# Mutating a minibinder against the carboxysome shell protein CsoS1D

Target, the circularly permuted BMC domain of CsoS1D from Prochlorococcus marinus subsp. pastoris: ELRTYVFLDSLQPQLAAYMGTVSRGFLPIPGDSCLWMEVSPGMAVHRVTDIALKASNVRLGQMIVERAFGSLALYHKDQSTVLHSGDVVLDAIGSEVRKRTKP

Starting binder, 92 residues: SRAKRAMDLLGKRLLQVAQGKPIDQKAFRRDLREFRRLFREVVPKSAENERRLKEVVAELAARAKDPEARKHPLPHPIFRPAMIVAQLAQNQ

Here is the predicted structure of the unmutated complex.
Amino acid sequence: ELRTYVFLDSLQPQLAAYMGTVSRGFLPIPGDSCLWMEVSPGMAVHRVTDIALKASNVRLGQMIVERAFGSLALYHKDQSTVLHSGDVVLDAIGSEVRKRTKP
Amino acid sequence: SRAKRAMDLLGKRLLQVAQGKPIDQKAFRRDLREFRRLFREVVPKSAENERRLKEVVAELAARAKDPEARKHPLPHPIFRPAMIVAQLAQNQ
């Protein structure tokens, strides 16, 4: 289940540097588009990240697994690329929710 | 623009607390007050937006005052509210 969805169309330079201090993957650069998502349960973030990386050539900046939540940060110079991966993830999550809850 | 300046202040102080360097408390508090003022000018007023603003400001202030927080790289009570507030300010 999606908890949080944040899109930043062009990273401010100091914000990009800040995100770089917490990144364990690719480092964002100023001006990149950024998509950050939180999902529950935390283990679901592995599947969400796999979906996102297969949908386009976004770069994985961080993937964090907590007990209740998982989060991931994705970067790309083109915002349409980031948004495409986000859309594919949202569709995948929406399909699972419909199957589990009701018609 | 005011939104751009708010983002500049937010990014500056987020990076400073993440780096763990000594902090000028007066300058930091001044920048937080200015960030709050600018955010309130550019972001539509609502109870939820005010709550989001207060959350990020409180987390920044707490980390600026706490030497132990500056010694540890963050995960991230501050990261989630910072990202949300950044999106709000950027979207005007």

The site combined a target helix carrying A17, Y18, M19 and T21, strands carrying T4, V6, L8, W36 and E38, and the loop residues D9, S10 and Q12. Binder helix 1 laid L14, L15 and A18 around target Y18, while its D8 hydrogen-bonded to target Q12. Binder helix 5 covered the strands: F79 and M83 met target M19 and W36, R80 formed a salt bridge with target E38, and Q87 and Q90 hydrogen-bonded to the target backbone.

All structures and outcomes here were computed, and none were measured. Mutations always refer to the binder, and the parent sequence means the best design at that point.

## 1. F79M

F79M was predicted to improve binding and was carried forward. On helix 5, the phenylalanine had rested against target Y18, M19 and W36. Methionine kept Y18 and W36 but reached V22 in place of M19, and binder H76 gained a contact with target S71. A flexible hydrophobic chain may have settled more easily between the target's helix and sheet in this background.

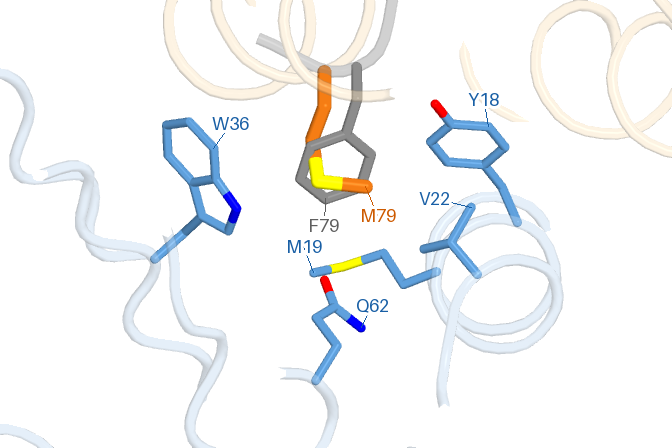
F79M beside target Y18, M19, V22 and W36, with the old side chain in gray, the new one in orange and target residues in blue. In every panel, a dashed line is a polar contact in that particular model; the text goes by what most predictions agree on, which may be fewer bonds.

## 2. R29K+V42T+N49Y

The R29K+V42T+N49Y candidate was predicted to bind far more weakly and was dropped. R29 and V42 on helix 2 and N49 on helix 3 had made no consistent contact with the target, yet the mutant could not be placed on it reliably. The contacts did not explain this, though a disturbed binder fold was one possibility.

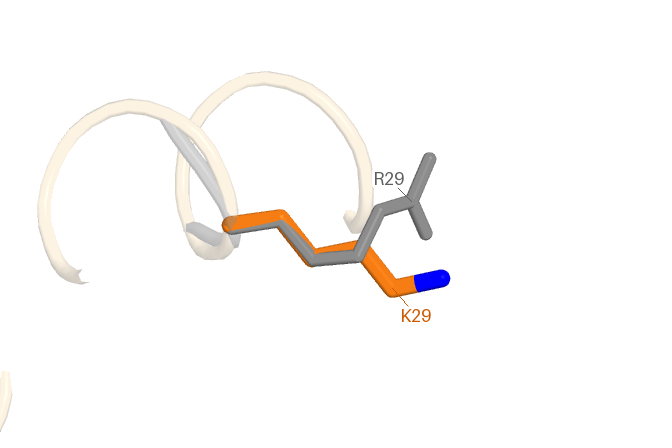
R29K, with the old binder overlaid on the new pose and no target residue near enough to draw.

## 3. M79S+Q87I

M79S+Q87I was predicted to impair binding severely, so the parent sequence stayed. M79 had touched target Y18, V22 and W36, while Q87, further along helix 5, had lain against target V6 and hydrogen-bonded to the F7 backbone. No dependable binding mode emerged for the mutant. Serine offers little nonpolar surface and an isoleucine side chain cannot hydrogen-bond, so either mutation could have been responsible.

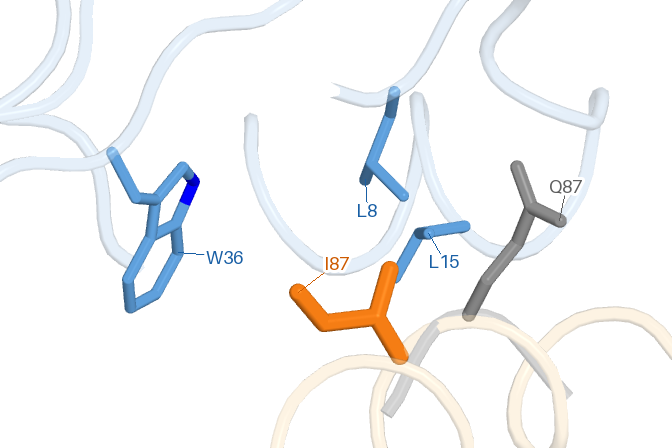
Q87I near target L8, L15 and W36, with the old binder superimposed on the new pose.

## 4. F35L+M79H

With F35L+M79H, the binder was predicted to bind much more weakly, and the pair was rejected. Its position on the target became uncertain, leaving nothing to compare with methionine's contacts to target Y18, V22 and W36. F35 on helix 2 had been outside the interface, although shrinking a phenylalanine can loosen a protein's own packing. This candidate alone could not separate the two effects.

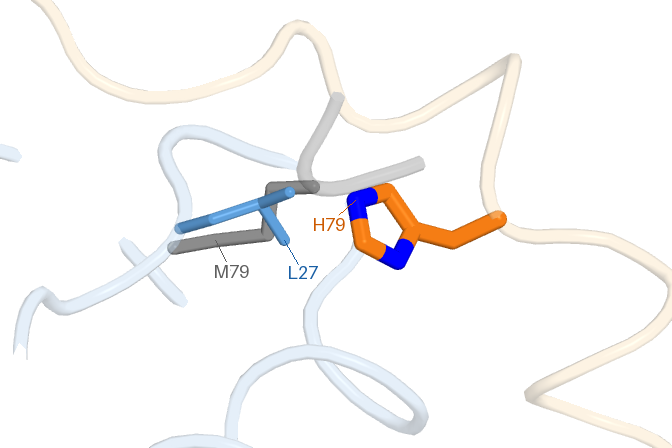
M79H near target L27, with the old binder overlaid on the new pose.

## 5. R36K+P81N+N91D

R36K+P81N+N91D was predicted to bind more tightly and became the parent sequence. None of these positions held a steady target contact before or after, but the region around the start of helix 5 shifted. Binder L74 gained packing against target Y18, and binder H76 exchanged its contacts with target E66 for a hydrogen bond to E38. Binder P75 also left target I64.

Proline lacks the backbone NH needed for regular helical hydrogen bonding, so replacing P81 may have let helix 5 reseat. That mutation was never tested alone, however.

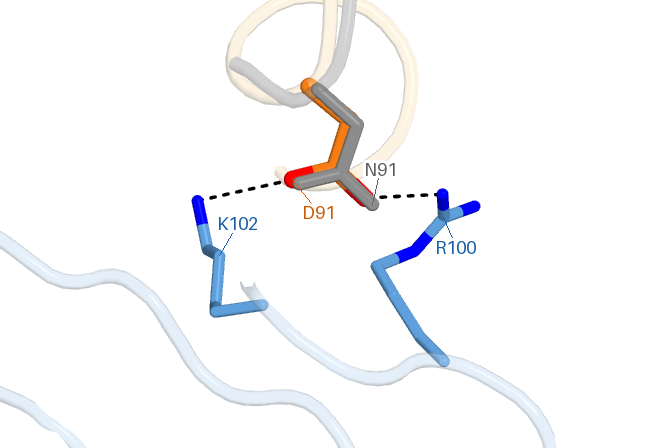
N91D with target R100 and K102.

## 6. D8T+G11V

D8T+G11V was predicted to impair binding greatly and was not kept. On helix 1, threonine lost the aspartate's hydrogen bond to target Q12 and only grazed Q12 and Q14. Valine pressed against target Q14 and L15, which glycine had merely brushed. Further away, binder L74 lost target Y18 and binder R80 lost target W36.

The missing hydrogen bond, added bulk where the chains ran close, or two beta-branched residues in a helix could each have contributed.

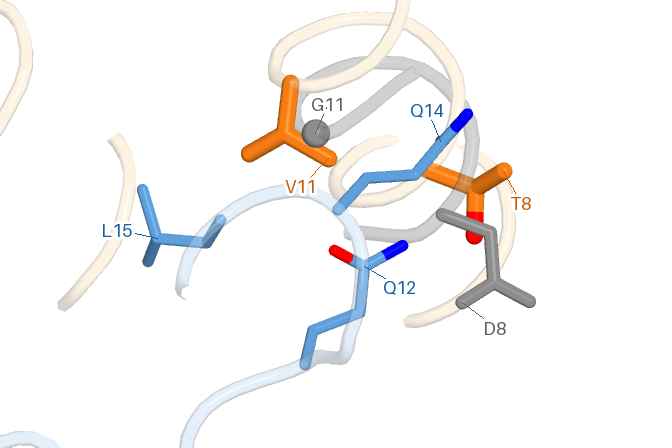
G11V and D8T beside target Q12, Q14 and L15.

## 7. M79H

On its own, M79H was predicted to improve binding, and it joined the parent sequence. Histidine preserved methionine's packing against target Y18 and W36 and added a hydrogen bond to Y18. Binder K12 also picked up target Q14, while binder M83 lost target L8.

A ring with polar nitrogens plausibly suited this aromatic patch. The result also cast suspicion on F35L in candidate 4, although the parent sequence had changed in between.

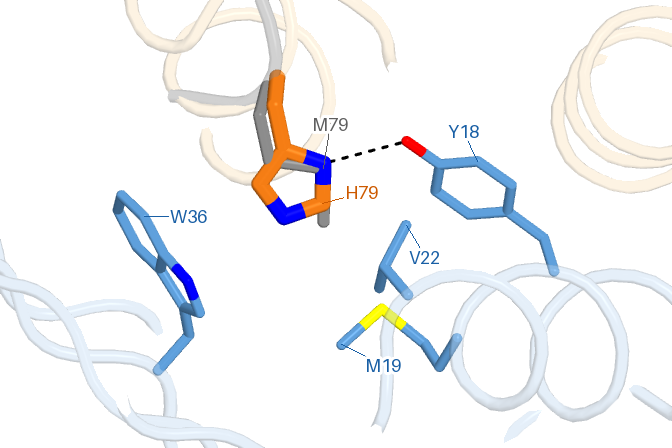
M79H among target Y18, M19, V22 and W36.

## 8. L14Y

The L14Y candidate was predicted to bind far more weakly and was discarded. This helix 1 leucine had packed against target Y18, and with tyrosine there the complex could no longer be modelled with confidence. The larger, rigid ring and its hydroxyl probably did not fit the space leucine had filled.

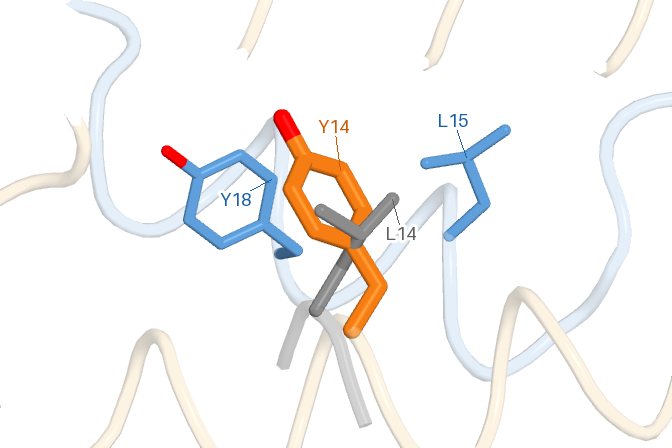
L14Y next to target L15 and Y18.

## 9. Q87W

Q87W was predicted to impair binding sharply, leaving the parent sequence in place. Tryptophan kept target V6 and also reached L8, K102 and P103, but gave up the hydrogen bond to the F7 backbone. Helix 1 contacts were reshuffled, and binder R80 lost its salt bridge with target E38. The broader packing apparently could not make up for the lost polar interactions.

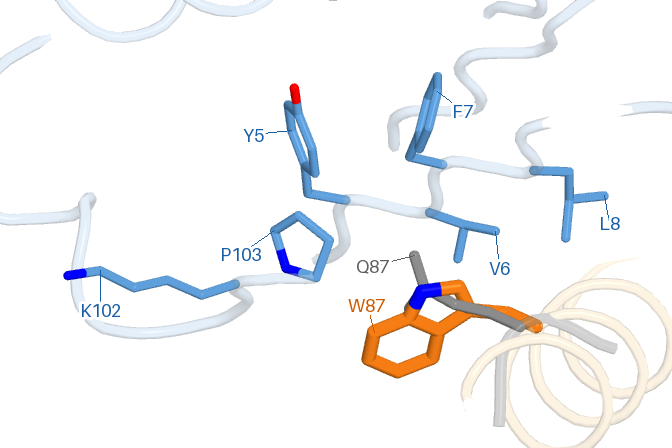
Q87W with target V6, F7, L8, K102 and P103.

## 10. V42T+A86L

Carrying V42T+A86L, the binder was predicted to bind much more weakly, and neither mutation was retained. On helix 5, leucine added target L15 to alanine's contact with target L8. Some other contacts appeared, but binder L15, A18 and H76 lost target Q14, T21 and W36, respectively.

The larger residue may have nudged the binder out of position. Yet V42T, though away from the interface, had also been present in candidate 2, so an effect on the fold remained just as plausible.

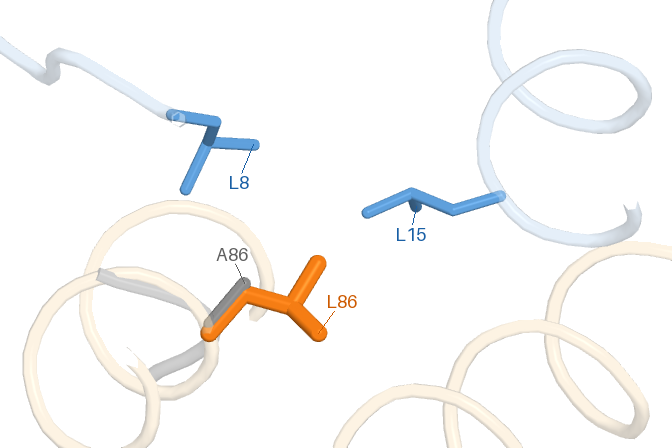
A86L beside target L8 and L15.

## 11. V17I+A89L

V17I+A89L was predicted to bind more tightly and became the new parent sequence. Neither position 17 on helix 1 nor position 89 on helix 5 consistently touched the target, before or after, and binder K12 lost its contact with target Q14. The interface thus offered no explanation. The larger hydrophobic side chains might have braced the two binding helices within the binder.

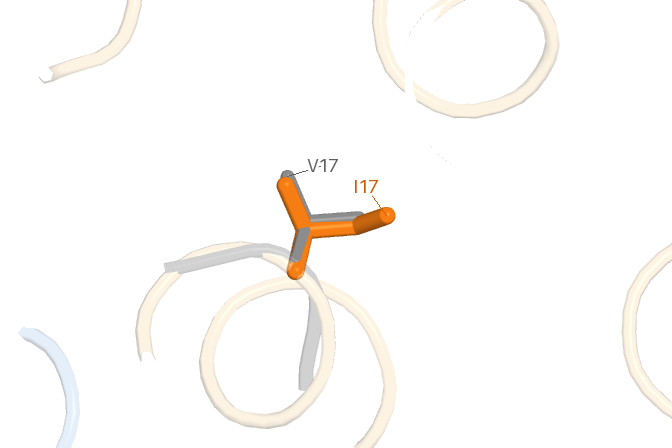
V17I, with no target residue close enough to be shown.

## 12. L15Q+Q90Y

L15Q+Q90Y was predicted to impair binding heavily and was set aside. Binder L15 had covered target Q14, A17 and Y18. Glutamine kept the latter two and hydrogen-bonded to target T21 and the Y18 backbone. At binder position 90, tyrosine moved the backbone hydrogen bonds from target F7 and D9 to S10 and Q12, and lay against target L8, S10 and L15. Binder D8 lost its bond to target Q12.

Burying polar groups costs them their interactions with water, so the new bonds may not have repaid what was displaced. The two mutations' shares were unresolved.

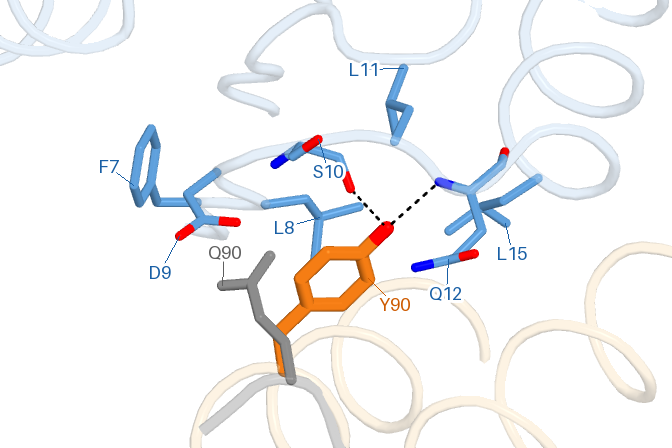
Q90Y alongside target F7 through Q12 and L15.

## 13. K54E+A58D+A61S

K54E+A58D+A61S was predicted to leave binding about the same, and the parent sequence was kept. All three positions lay on helix 3 and stayed clear of the interface, which was probably why the added negative charge and polarity mattered little.

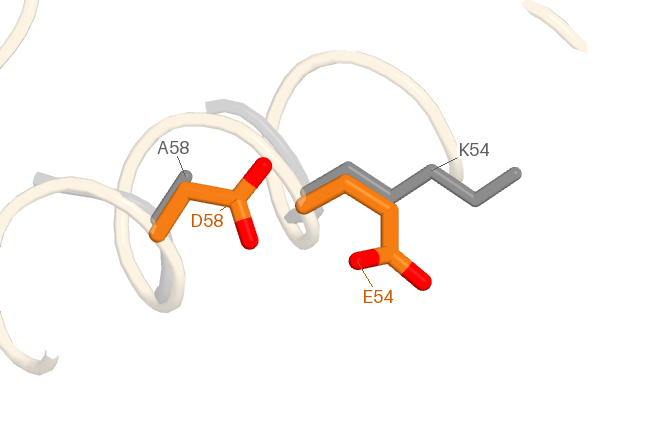
K54E and A58D, with no target residue within drawing range.

## 14. A58K+H79F

Predicted binding was essentially unchanged by A58K+H79F, which was not adopted. Position 58 remained out of contact. Phenylalanine met target Y18, M19 and W36 as histidine had, without the hydrogen bond. Binder D91 gained a salt bridge with target R100, while binder L74 lost target Y18.

Histidine's hydrogen bond therefore seemed dispensable here, unless other changes compensated. The earlier gains at position 79 may have depended on the surrounding sequence.

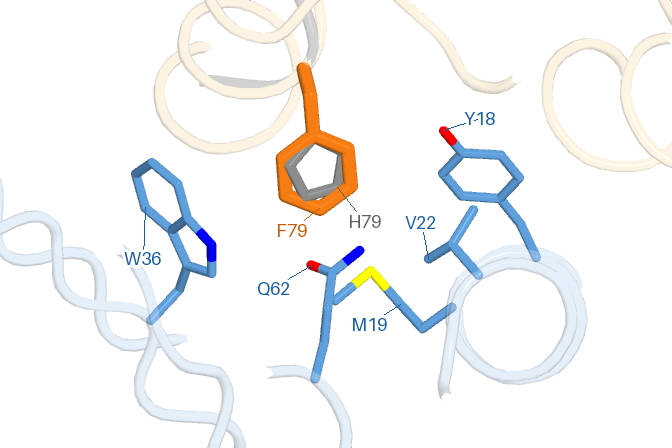
H79F among target Y18, M19, V22 and W36.

## The resulting design and what the predictions favor

The best design was candidate 11: SRAKRAMDLLGKRLLQIAQGKPIDQKAFRRDLREFKRLFREVVPKSAENERRLKEVVAELAARAKDPEARKHPLPHPIHRNAMIVAQLLQDQ

It carried V17I+R36K+F79H+P81N+A89L+N91D relative to the start and was predicted to bind far more tightly, with a confidently modelled interface. Of the mutated residues, only H79 steadily touched the target.

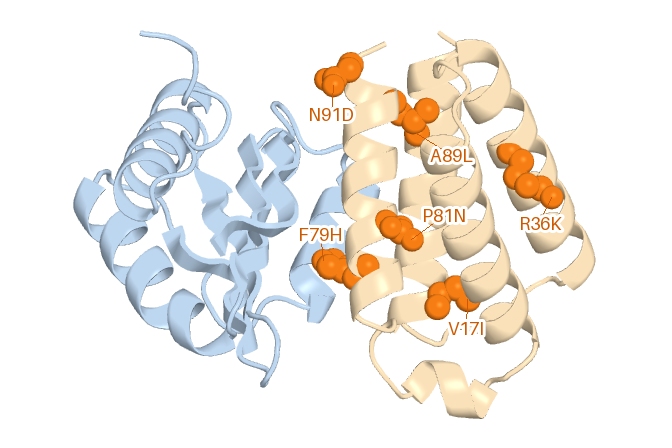
The final complex, with the target in pale blue, the binder in pale orange and side chains that differ from the start as orange spheres.

The predictions favor a largely hydrophobic center built around target Y18 and W36. Aliphatic binder residues L14, L15, A18 and L74 surround Y18, while binder M83, I84 and A86 cover the strands. Binder position 79 bridges the two aromatics and appears to need a substantial side chain: histidine, methionine and phenylalanine were all accommodated.

Around that center, they favor specific polar partners: binder D8 for target Q12, binder H76 and R80 for target E38, and glutamines at binder 87 and 90 for the backbone of target F7 and D9.

The clearest things to avoid are tyrosine at binder 14 and tryptophan at 87. Serine at 79, extra bulk at 11, 86 or 90, a polar residue at 15, and the loss of D8 are also suspect, but were tested only in combinations. Positions outside the interface deserve care too, since every candidate that altered binder F35 or V42 was predicted to bind far more weakly.